The starting design was an 86-residue minibinder directed against a DUF1834 domain-containing protein from Pseudomonadota.

Target sequence: MSHLDTVRAAIVARLQSVANIGAVHDYQRYAADLARMKALYVSEIGGKSQVRGWYVSRVSRVETAPFIGRRAVTCGWVIRGYMALADADESEITFDNLVESICDTFRADETLGGTVATTSFAGRDNDGPEQVGPQAPEIGPVMFAGVLCHAARLELITRWFLQDAP

Starting binder sequence: SKSTNSSDKTPEEKAQFYQYLLQDHAIRARLRNAPDLDGPEARELRRQIRAVKRQMFDMGPHMRGHVKFALGFEDEYDEDVFRQRQ

The predicted pose of the binder on its target:
Amino acid sequence: MSHLDTVRAAIVARLQSVANIGAVHDYQRYAADLARMKALYVSEIGGKSQVRGWYVSRVSRVETAPFIGRRAVTCGWVIRGYMALADADESEITFDNLVESICDTFRADETLGGTVATTSFAGRDNDGPEQVGPQAPEIGPVMFAGVLCHAARLELITRWFLQDAP
Amino acid sequence: SKSTNSSDKTPEEKAQFYQYLLQDHAIRARLRNAPDLDGPEARELRRQIRAVKRQMFDMGPHMRGHVKFALGFEDEYDEDVFRQRQ
């Protein structure tokens, strides 16, 4: 198993630790039709079947040499989630709290059980405050698999060092 | 308590936005099933998708981010489906 596989599994495990998270996939599960796509993201929440699911995708890999003889791998990850929208049930509040719980669990484990050196990064502004864990730049309604959903795009950065002997 | 995002959308705006999303999705479903993606039916459906998108943006500048976020999800799915049909 590669170290990348270990890091991906750790990200999935953090998500799975959140109560009522729903389905969690370690890659973007896809189906050619909406009924099959929906089935991939349906889960049982409180005895009721509903769309609630997430997937993890790696979207970038950058390798740098911050020190002589030392290499760092920085991976960008996107975590996308969908939860069926039911306004009468105040589902917007439920989803907001679910995203908060995800962010909380990553804050509590900034090294993903020691699989990475950090999930905290300085902003691109070179002097911005350190970003901790996944960032949620947008949360809003979308149509997903034929179902009106609350959706989120979470952005997570992981960095670890390669062992080498130059 | 915290009133998240309610200051930039009224209940009526939320309901109208949801109806546009449902409408957009229904038109996209017809496009996915068009027998000829380069034919006149597909071109008309793409025109209708653009018209609904314009209606969403016409709801006001405060809606631009929400429209882009929601339609981005749909566009990614459609891109994959259409690529597989090529």

All structures and effects on binding described here were computed, and none was measured in a laboratory.

The binder sat on the target with two helices. In helix 1, Phe17, Tyr18, Leu21, Leu22 and His25 covered a largely nonpolar patch around target Pro141, Met143 and Leu148, while Lys14 formed a salt bridge with target Glu92. In helix 3, Phe69, Ala70 and Phe73 lay on the strands around target Val142 and Ala151. Further along, binder Glu76 paired with target Arg80, and binder Tyr77 and Asp80 reached the loop carrying target Tyr30. Each round altered the best design so far, called the parent sequence.

## Round 1: Tyr18 and Asp80

Together, p.Tyr18Gln and p.Asp80Tyr made the design more likely to bind, by the model. In helix 1, Gln18 kept the tyrosine's contact with target Leu148 but gave up Leu85 and Pro141. In helix 3, Tyr80 lay against target Ala31 as well as Tyr30, and its ring may have covered this loop better than a short carboxylate. Binder Leu21 and Phe73 also shifted their contacts, and neither change could be credited alone. Both entered the parent sequence.

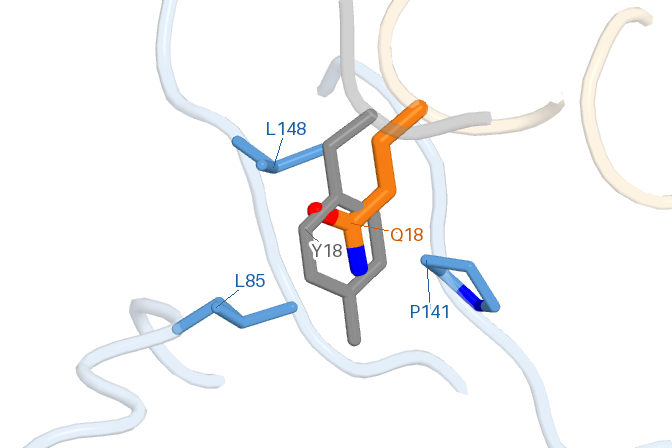
The change p.Tyr18Gln, with the old side chain in gray, the new one in orange and target Leu85, Pro141 and Leu148 in blue. Each close-up shows one of several predicted models, with close polar atoms joined by dashes; a bond that most other predictions lack is treated as absent in the text.

## Round 2: Lys2 and His25

The pair p.Lys2Tyr and p.His25Leu was predicted to be very harmful and was dropped. Binder Lys2, in a loop, had no lasting hold on the target, whereas His25 in helix 1 had rested against target Met143 and Gly146. That made position 25 the likelier cause, although the variant could not be placed reliably enough to read new contacts.

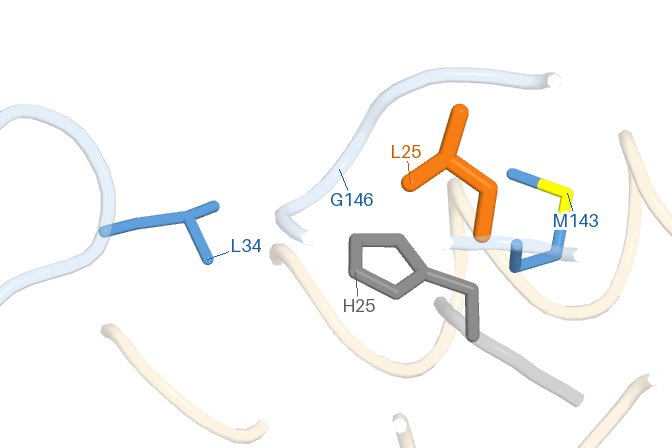
The change p.His25Leu beside target Leu34, Met143 and Gly146.

## Round 3: His25 and Arg32

With p.His25Met and p.Arg32Tyr, the design was far inferior by the score, so the parent sequence stayed. Binder Arg32, also in helix 1, had only grazed target Leu34. The model again found no dependable arrangement, suggesting that a flexible nonpolar chain could not stand in for the polar ring of His25.

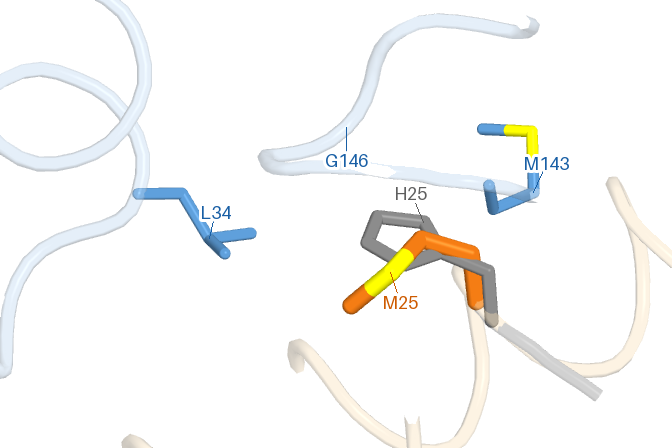
The change p.His25Met near target Leu34, Met143 and Gly146.

## Round 4: His66 and Ala70

The changes p.His66Pro and p.Ala70Ser left the design much less likely to bind, by the model, and were discarded. In helix 3, His66 had hydrogen-bonded to target Glu138, and Ala70 had touched target Val142. The variant's placement was uncertain. Proline could have disturbed the helix while removing that bond, and serine may have suited the nonpolar valine poorly.

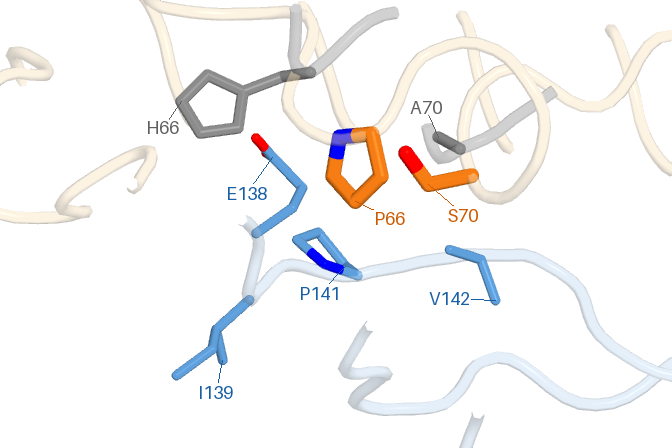
The changes p.His66Pro and p.Ala70Ser, overlaid on the parent's pose, with target Glu138, Ile139, Pro141 and Val142.

## Round 5: Lys2 and Phe69

Combining p.Lys2His with p.Phe69Arg was predicted to be strongly harmful, and neither was kept. Unlike binder Lys2, Phe69 in helix 3 had been firmly engaged, spanning target Glu138, Gly140, Val142, Ala151, Ala152 and Arg153. No trustworthy complex emerged, plausibly because a charged chain had replaced a flat ring that fitted this strand surface.

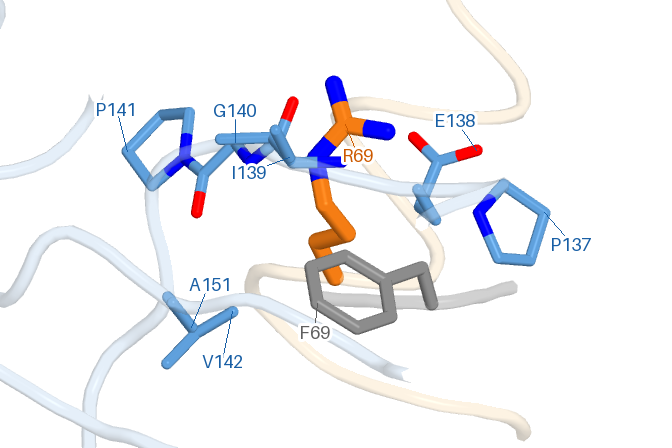
The change p.Phe69Arg, superimposed on the parent's pose, with target Pro137 through Val142 and Ala151.

## Round 6: Glu74 and Tyr77

The variant carrying p.Glu74Asp and p.Tyr77Phe was inferior by the score and was set aside. In helix 3, either acid at position 74 only brushed target Met143. Binder Tyr77 had hydrogen-bonded to the target backbone from Ala31 to Leu34 and lain against target Tyr30, Leu34 and Met37. Phe77 touched only target Asp33 and Leu34 and made none of those bonds. The missing hydroxyl probably mattered, despite a new hydrogen bond between binder Glu76 and target Tyr30.

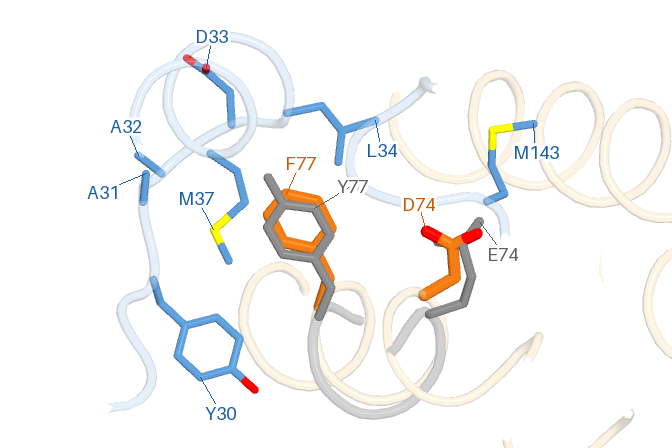
The changes p.Tyr77Phe and p.Glu74Asp with target Tyr30 through Leu34, Met37 and Met143.

## Round 7: Leu21 and Tyr77

By the model, p.Leu21Tyr with p.Tyr77Leu made binding far less likely, and the parent sequence stood. The variant had no convincing position on the target. Binder Leu21 in helix 1 had fitted against target Pro141 and Val142, where tyrosine may have been too bulky. Leucine at 77 also lacked the reach and hydroxyl of the original side chain, so either change could have been responsible.

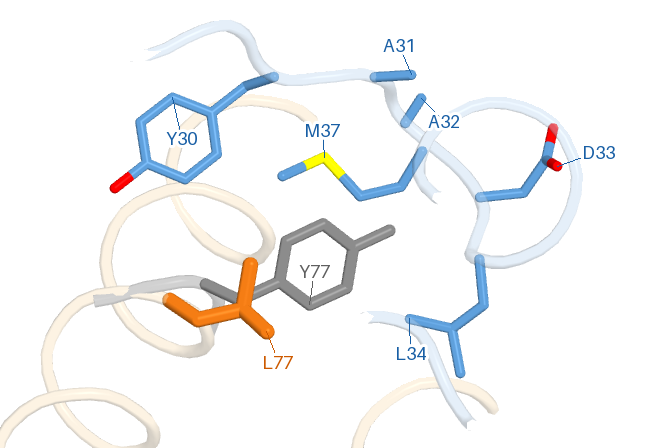
The change p.Tyr77Leu, laid over the parent's pose, with target Tyr30 through Leu34 and Met37.

## Round 8: Phe69 and Ala70

Pairing p.Phe69Arg with p.Ala70Ile gave a design far inferior by the score, which was not retained. Its docking was too uncertain to interpret. As in round 5, losing the ring at binder position 69 was a likely cause, and isoleucine may have added crowding where alanine had met target Val142.

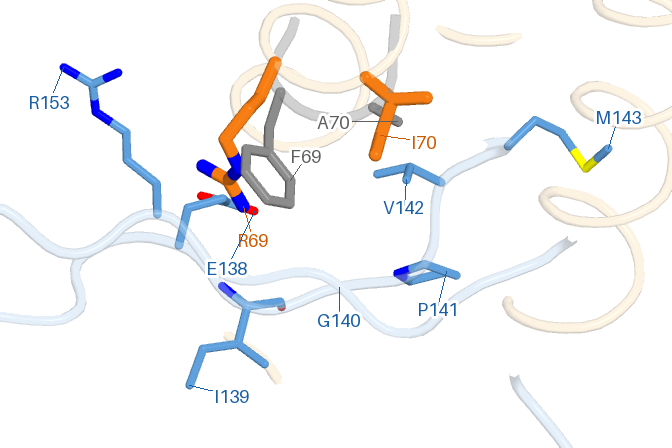
The changes p.Phe69Arg and p.Ala70Ile, overlaid on the parent's pose, with target Glu138 through Met143 and Arg153.

## Round 9: His25

On its own, p.His25Ile was predicted to be very harmful and was rejected. Replacing the histidine beside target Met143 and Gly146 was enough to leave the binder without a reliable placement. Taken with rounds 2 and 3, this suggested that the site was poorly suited to aliphatic side chains, despite the neighbouring methionine.

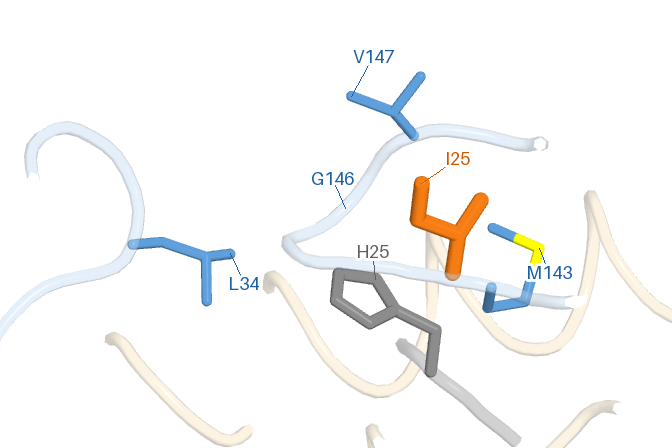
The change p.His25Ile among target Leu34, Met143, Gly146 and Val147.

## Round 10: Ser6

The single change p.Ser6Trp made the design much more likely to bind, by the model, and joined the parent sequence. Ser6, in the binder's N-terminal loop, had made no persistent contact. Trp6 lay on target Gly140 and Pro141. Glycine leaves the backbone exposed and proline offers a nonpolar ring, so the broad indole probably found a good surface on which to extend the interface.

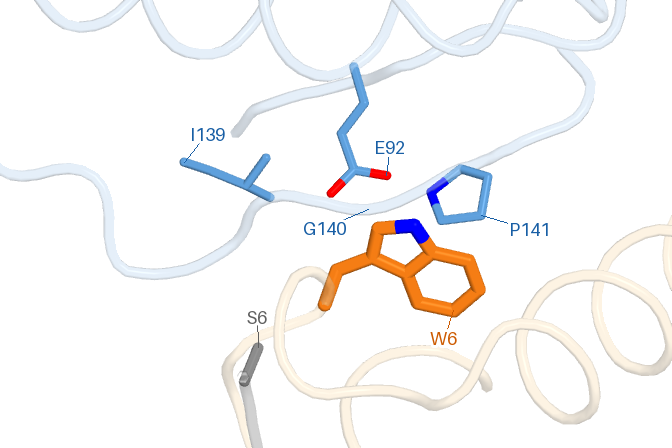
The change p.Ser6Trp, with the old binder overlaid on the new pose, near target Glu92, Ile139, Gly140 and Pro141.

## Round 11: Tyr77

The design with p.Tyr77Arg was inferior by the score, so tyrosine remained. Binder Arg77 hydrogen-bonded to the backbone of target Ala31 and Ala32 and still touched Leu34, but lost target Met37. Binder Leu21 meanwhile gained target Leu148. Backbone bonding alone thus seemed insufficient, and together with round 6 this pointed to a preference for both ring and hydroxyl.

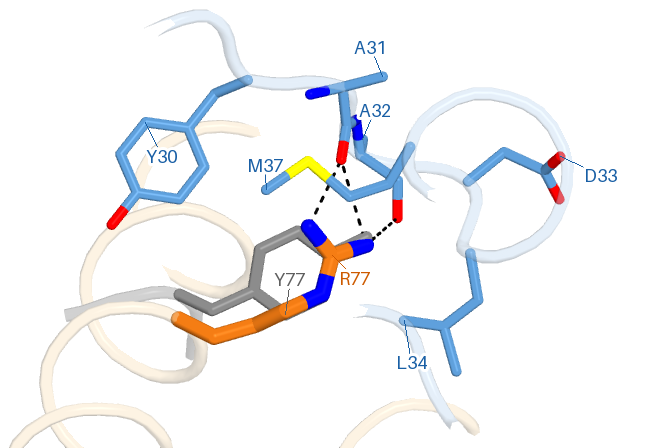
The change p.Tyr77Arg beside target Tyr30 through Leu34 and Met37.

## Round 12: Phe69 and Ala70

The combination of p.Phe69Arg and p.Ala70Met was predicted to be severely harmful and went no further. Binder Arg69 formed a salt bridge with target Glu138 and a backbone hydrogen bond with target Arg80, but surrendered the ring's contacts with target Val142, Ala151, Ala152 and Arg153. Binder Met70 spread beyond target Val142 to Glu138, Ile139 and Ala151, while binder Glu76 lost its salt bridge to target Arg80. The new contacts apparently could not repay the losses.

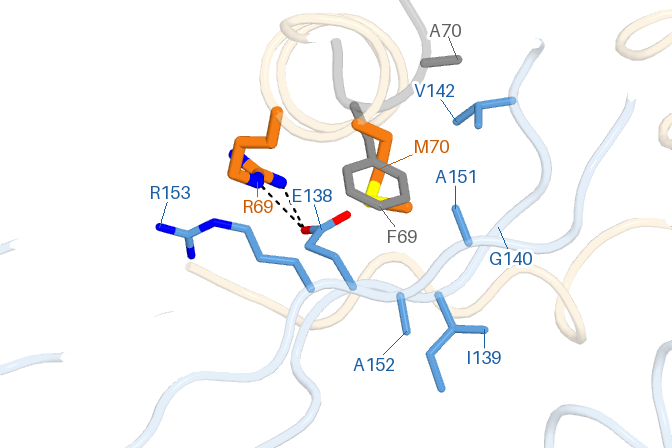
The changes p.Phe69Arg and p.Ala70Met with target residues including Glu138, Val142, Ala151 and Arg153.

## Round 13: Gln18 and Phe73

With p.Gln18Tyr and p.Phe73Val, the design was superior by the score and became the parent sequence. The restored Tyr18 regained target Leu85 and Pro141 alongside Leu148. In helix 3, Val73 met target Tyr82 and Val142, whereas phenylalanine had touched target Phe144. Binder Glu74 now rested on target Met143, and binder Glu76 and Tyr80 gained hydrogen bonds to target Gln28 and the Tyr30 backbone, respectively. The smaller valine may have let the helix settle, but its effect was not separated from that of Tyr18.

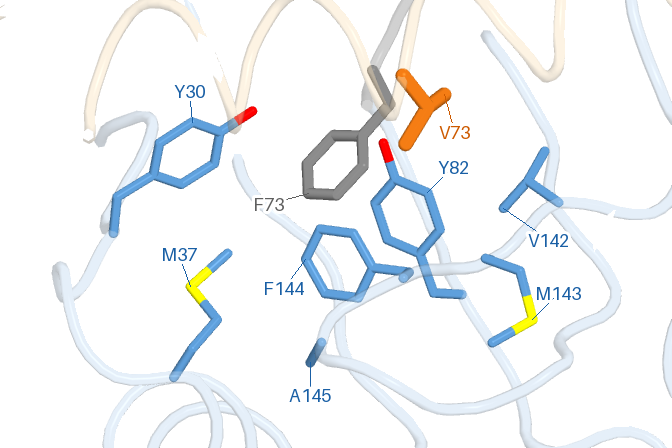
The change p.Phe73Val among target residues including Met37, Tyr82, Val142 and Phe144.

## Round 14: His25 and Glu76

The changes p.His25Ser and p.Glu76Phe were predicted to be harmless but of no clear benefit, and were not adopted. Binder Ser25 kept target Met143 and lost Leu34. Binder Phe76 exchanged polar bonds to target Gln28 and Arg80 for packing against Tyr30 and Arg80, perhaps an even trade. A small polar residue therefore appeared tolerable at position 25, at least in this combination.

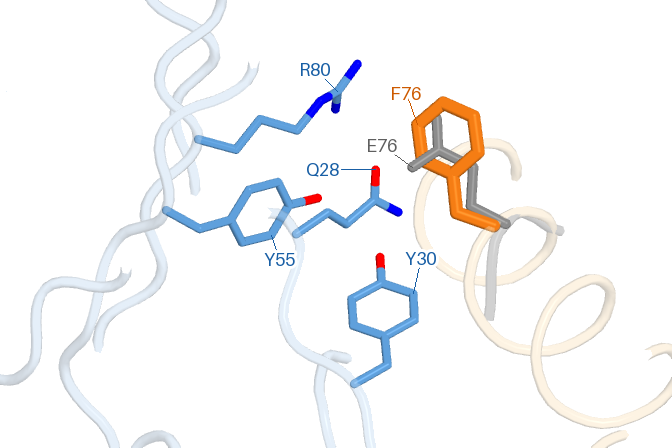
The change p.Glu76Phe with target Gln28, Tyr30, Tyr55 and Arg80.

## Round 15: Thr4 and Arg32

After p.Thr4Ser and p.Arg32Tyr, the design was about as likely to bind as before, by the model, and the parent sequence was kept. Binder loop position 4 stayed without a stable contact. Binder Tyr32 leaned more fully on target Leu34 than arginine had, while binder Val81 lost target Ala32. This tolerance suggested that the His25 change had driven the result of round 3, although the parent sequence differed.

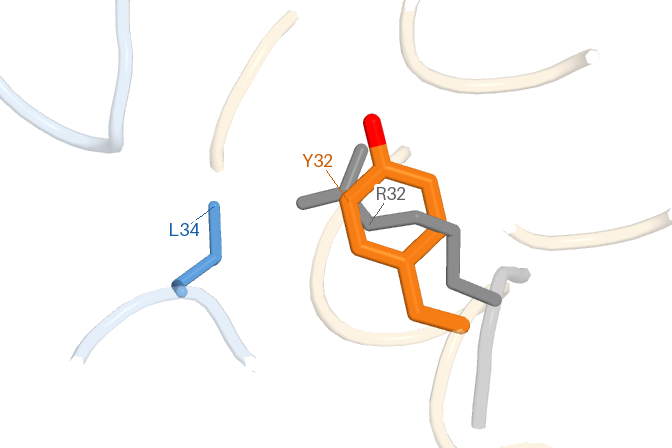
The change p.Arg32Tyr next to target Leu34.

## Round 16: His25 and Tyr80

By the score, the variant with p.His25Val and p.Tyr80Leu was far inferior, and it was dropped. Binder Val25 retained target Met143 but not Leu34. Binder Leu80 still touched target Tyr30 but lost the hydrogen bond to its backbone and the contacts with Ala31 and Ala32. Binder Tyr77 also left target Tyr30, while binder Leu21 gained target Met143. Thinner coverage of the loop and another aliphatic residue at 25 could both have contributed.

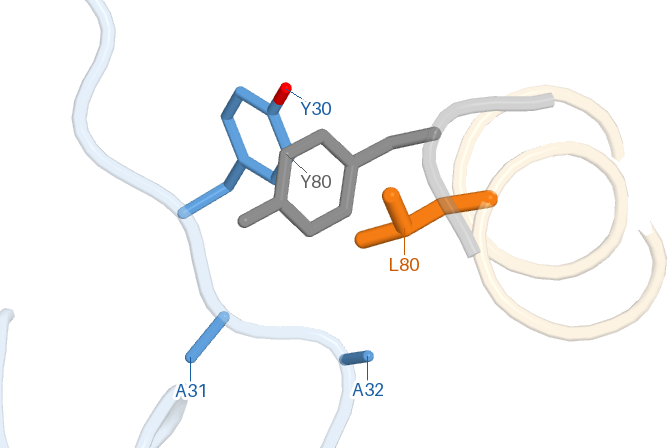
The change p.Tyr80Leu beside target Tyr30, Ala31 and Ala32.

## The final design and the target's preferences

The best design overall was the parent sequence from round 13, far superior to the start by the score. It carried p.Ser6Trp, p.Phe73Val and p.Asp80Tyr, and its interface was predicted with confidence.

Final binder sequence: SKSTNWSDKTPEEKAQFYQYLLQDHAIRARLRNAPDLDGPEARELRRQIRAVKRQMFDMGPHMRGHVKFALGVEDEYDEYVFRQRQ

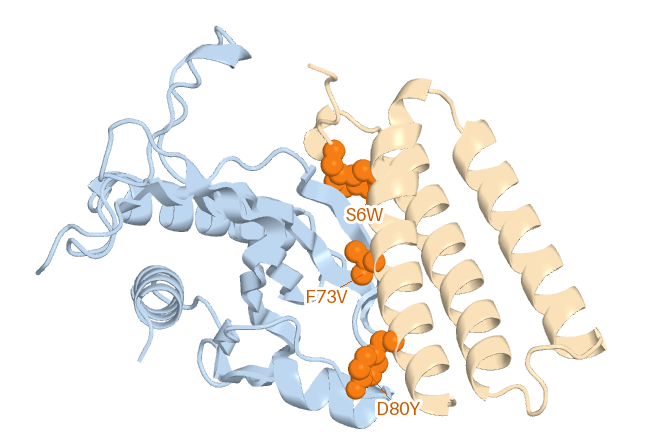
The final complex, with the target in pale blue, the binder in pale orange and side chains that differ from the start as orange spheres.

The predictions favored nonpolar coverage of the target strand from Gly140 to Met143, supplied by binder Trp6, Phe17, Tyr18, Leu21, Leu22, Phe69, Ala70 and Val73. The large aromatic at position 6 was the only gain traced to a single change, while the compact valine at 73 was favored in company with Tyr18. At the target's Tyr30 loop, the model preferred tyrosines at binder positions 77 and 80, which combined ring packing with hydrogen bonds to the backbone. Binder Lys14 and Glu76 added salt bridges, though the latter appeared replaceable.

The predictions argued against arginine at binder position 69, which fared badly in every pairing, and against giving up either the ring or the hydroxyl at 77. Proline at 66, tyrosine at 21, leucine at 80 and replacements for Ala70 were suspect, though each was seen only alongside another change. At position 25, the predictions favored histidine, or possibly serine, over leucine, methionine, isoleucine or valine.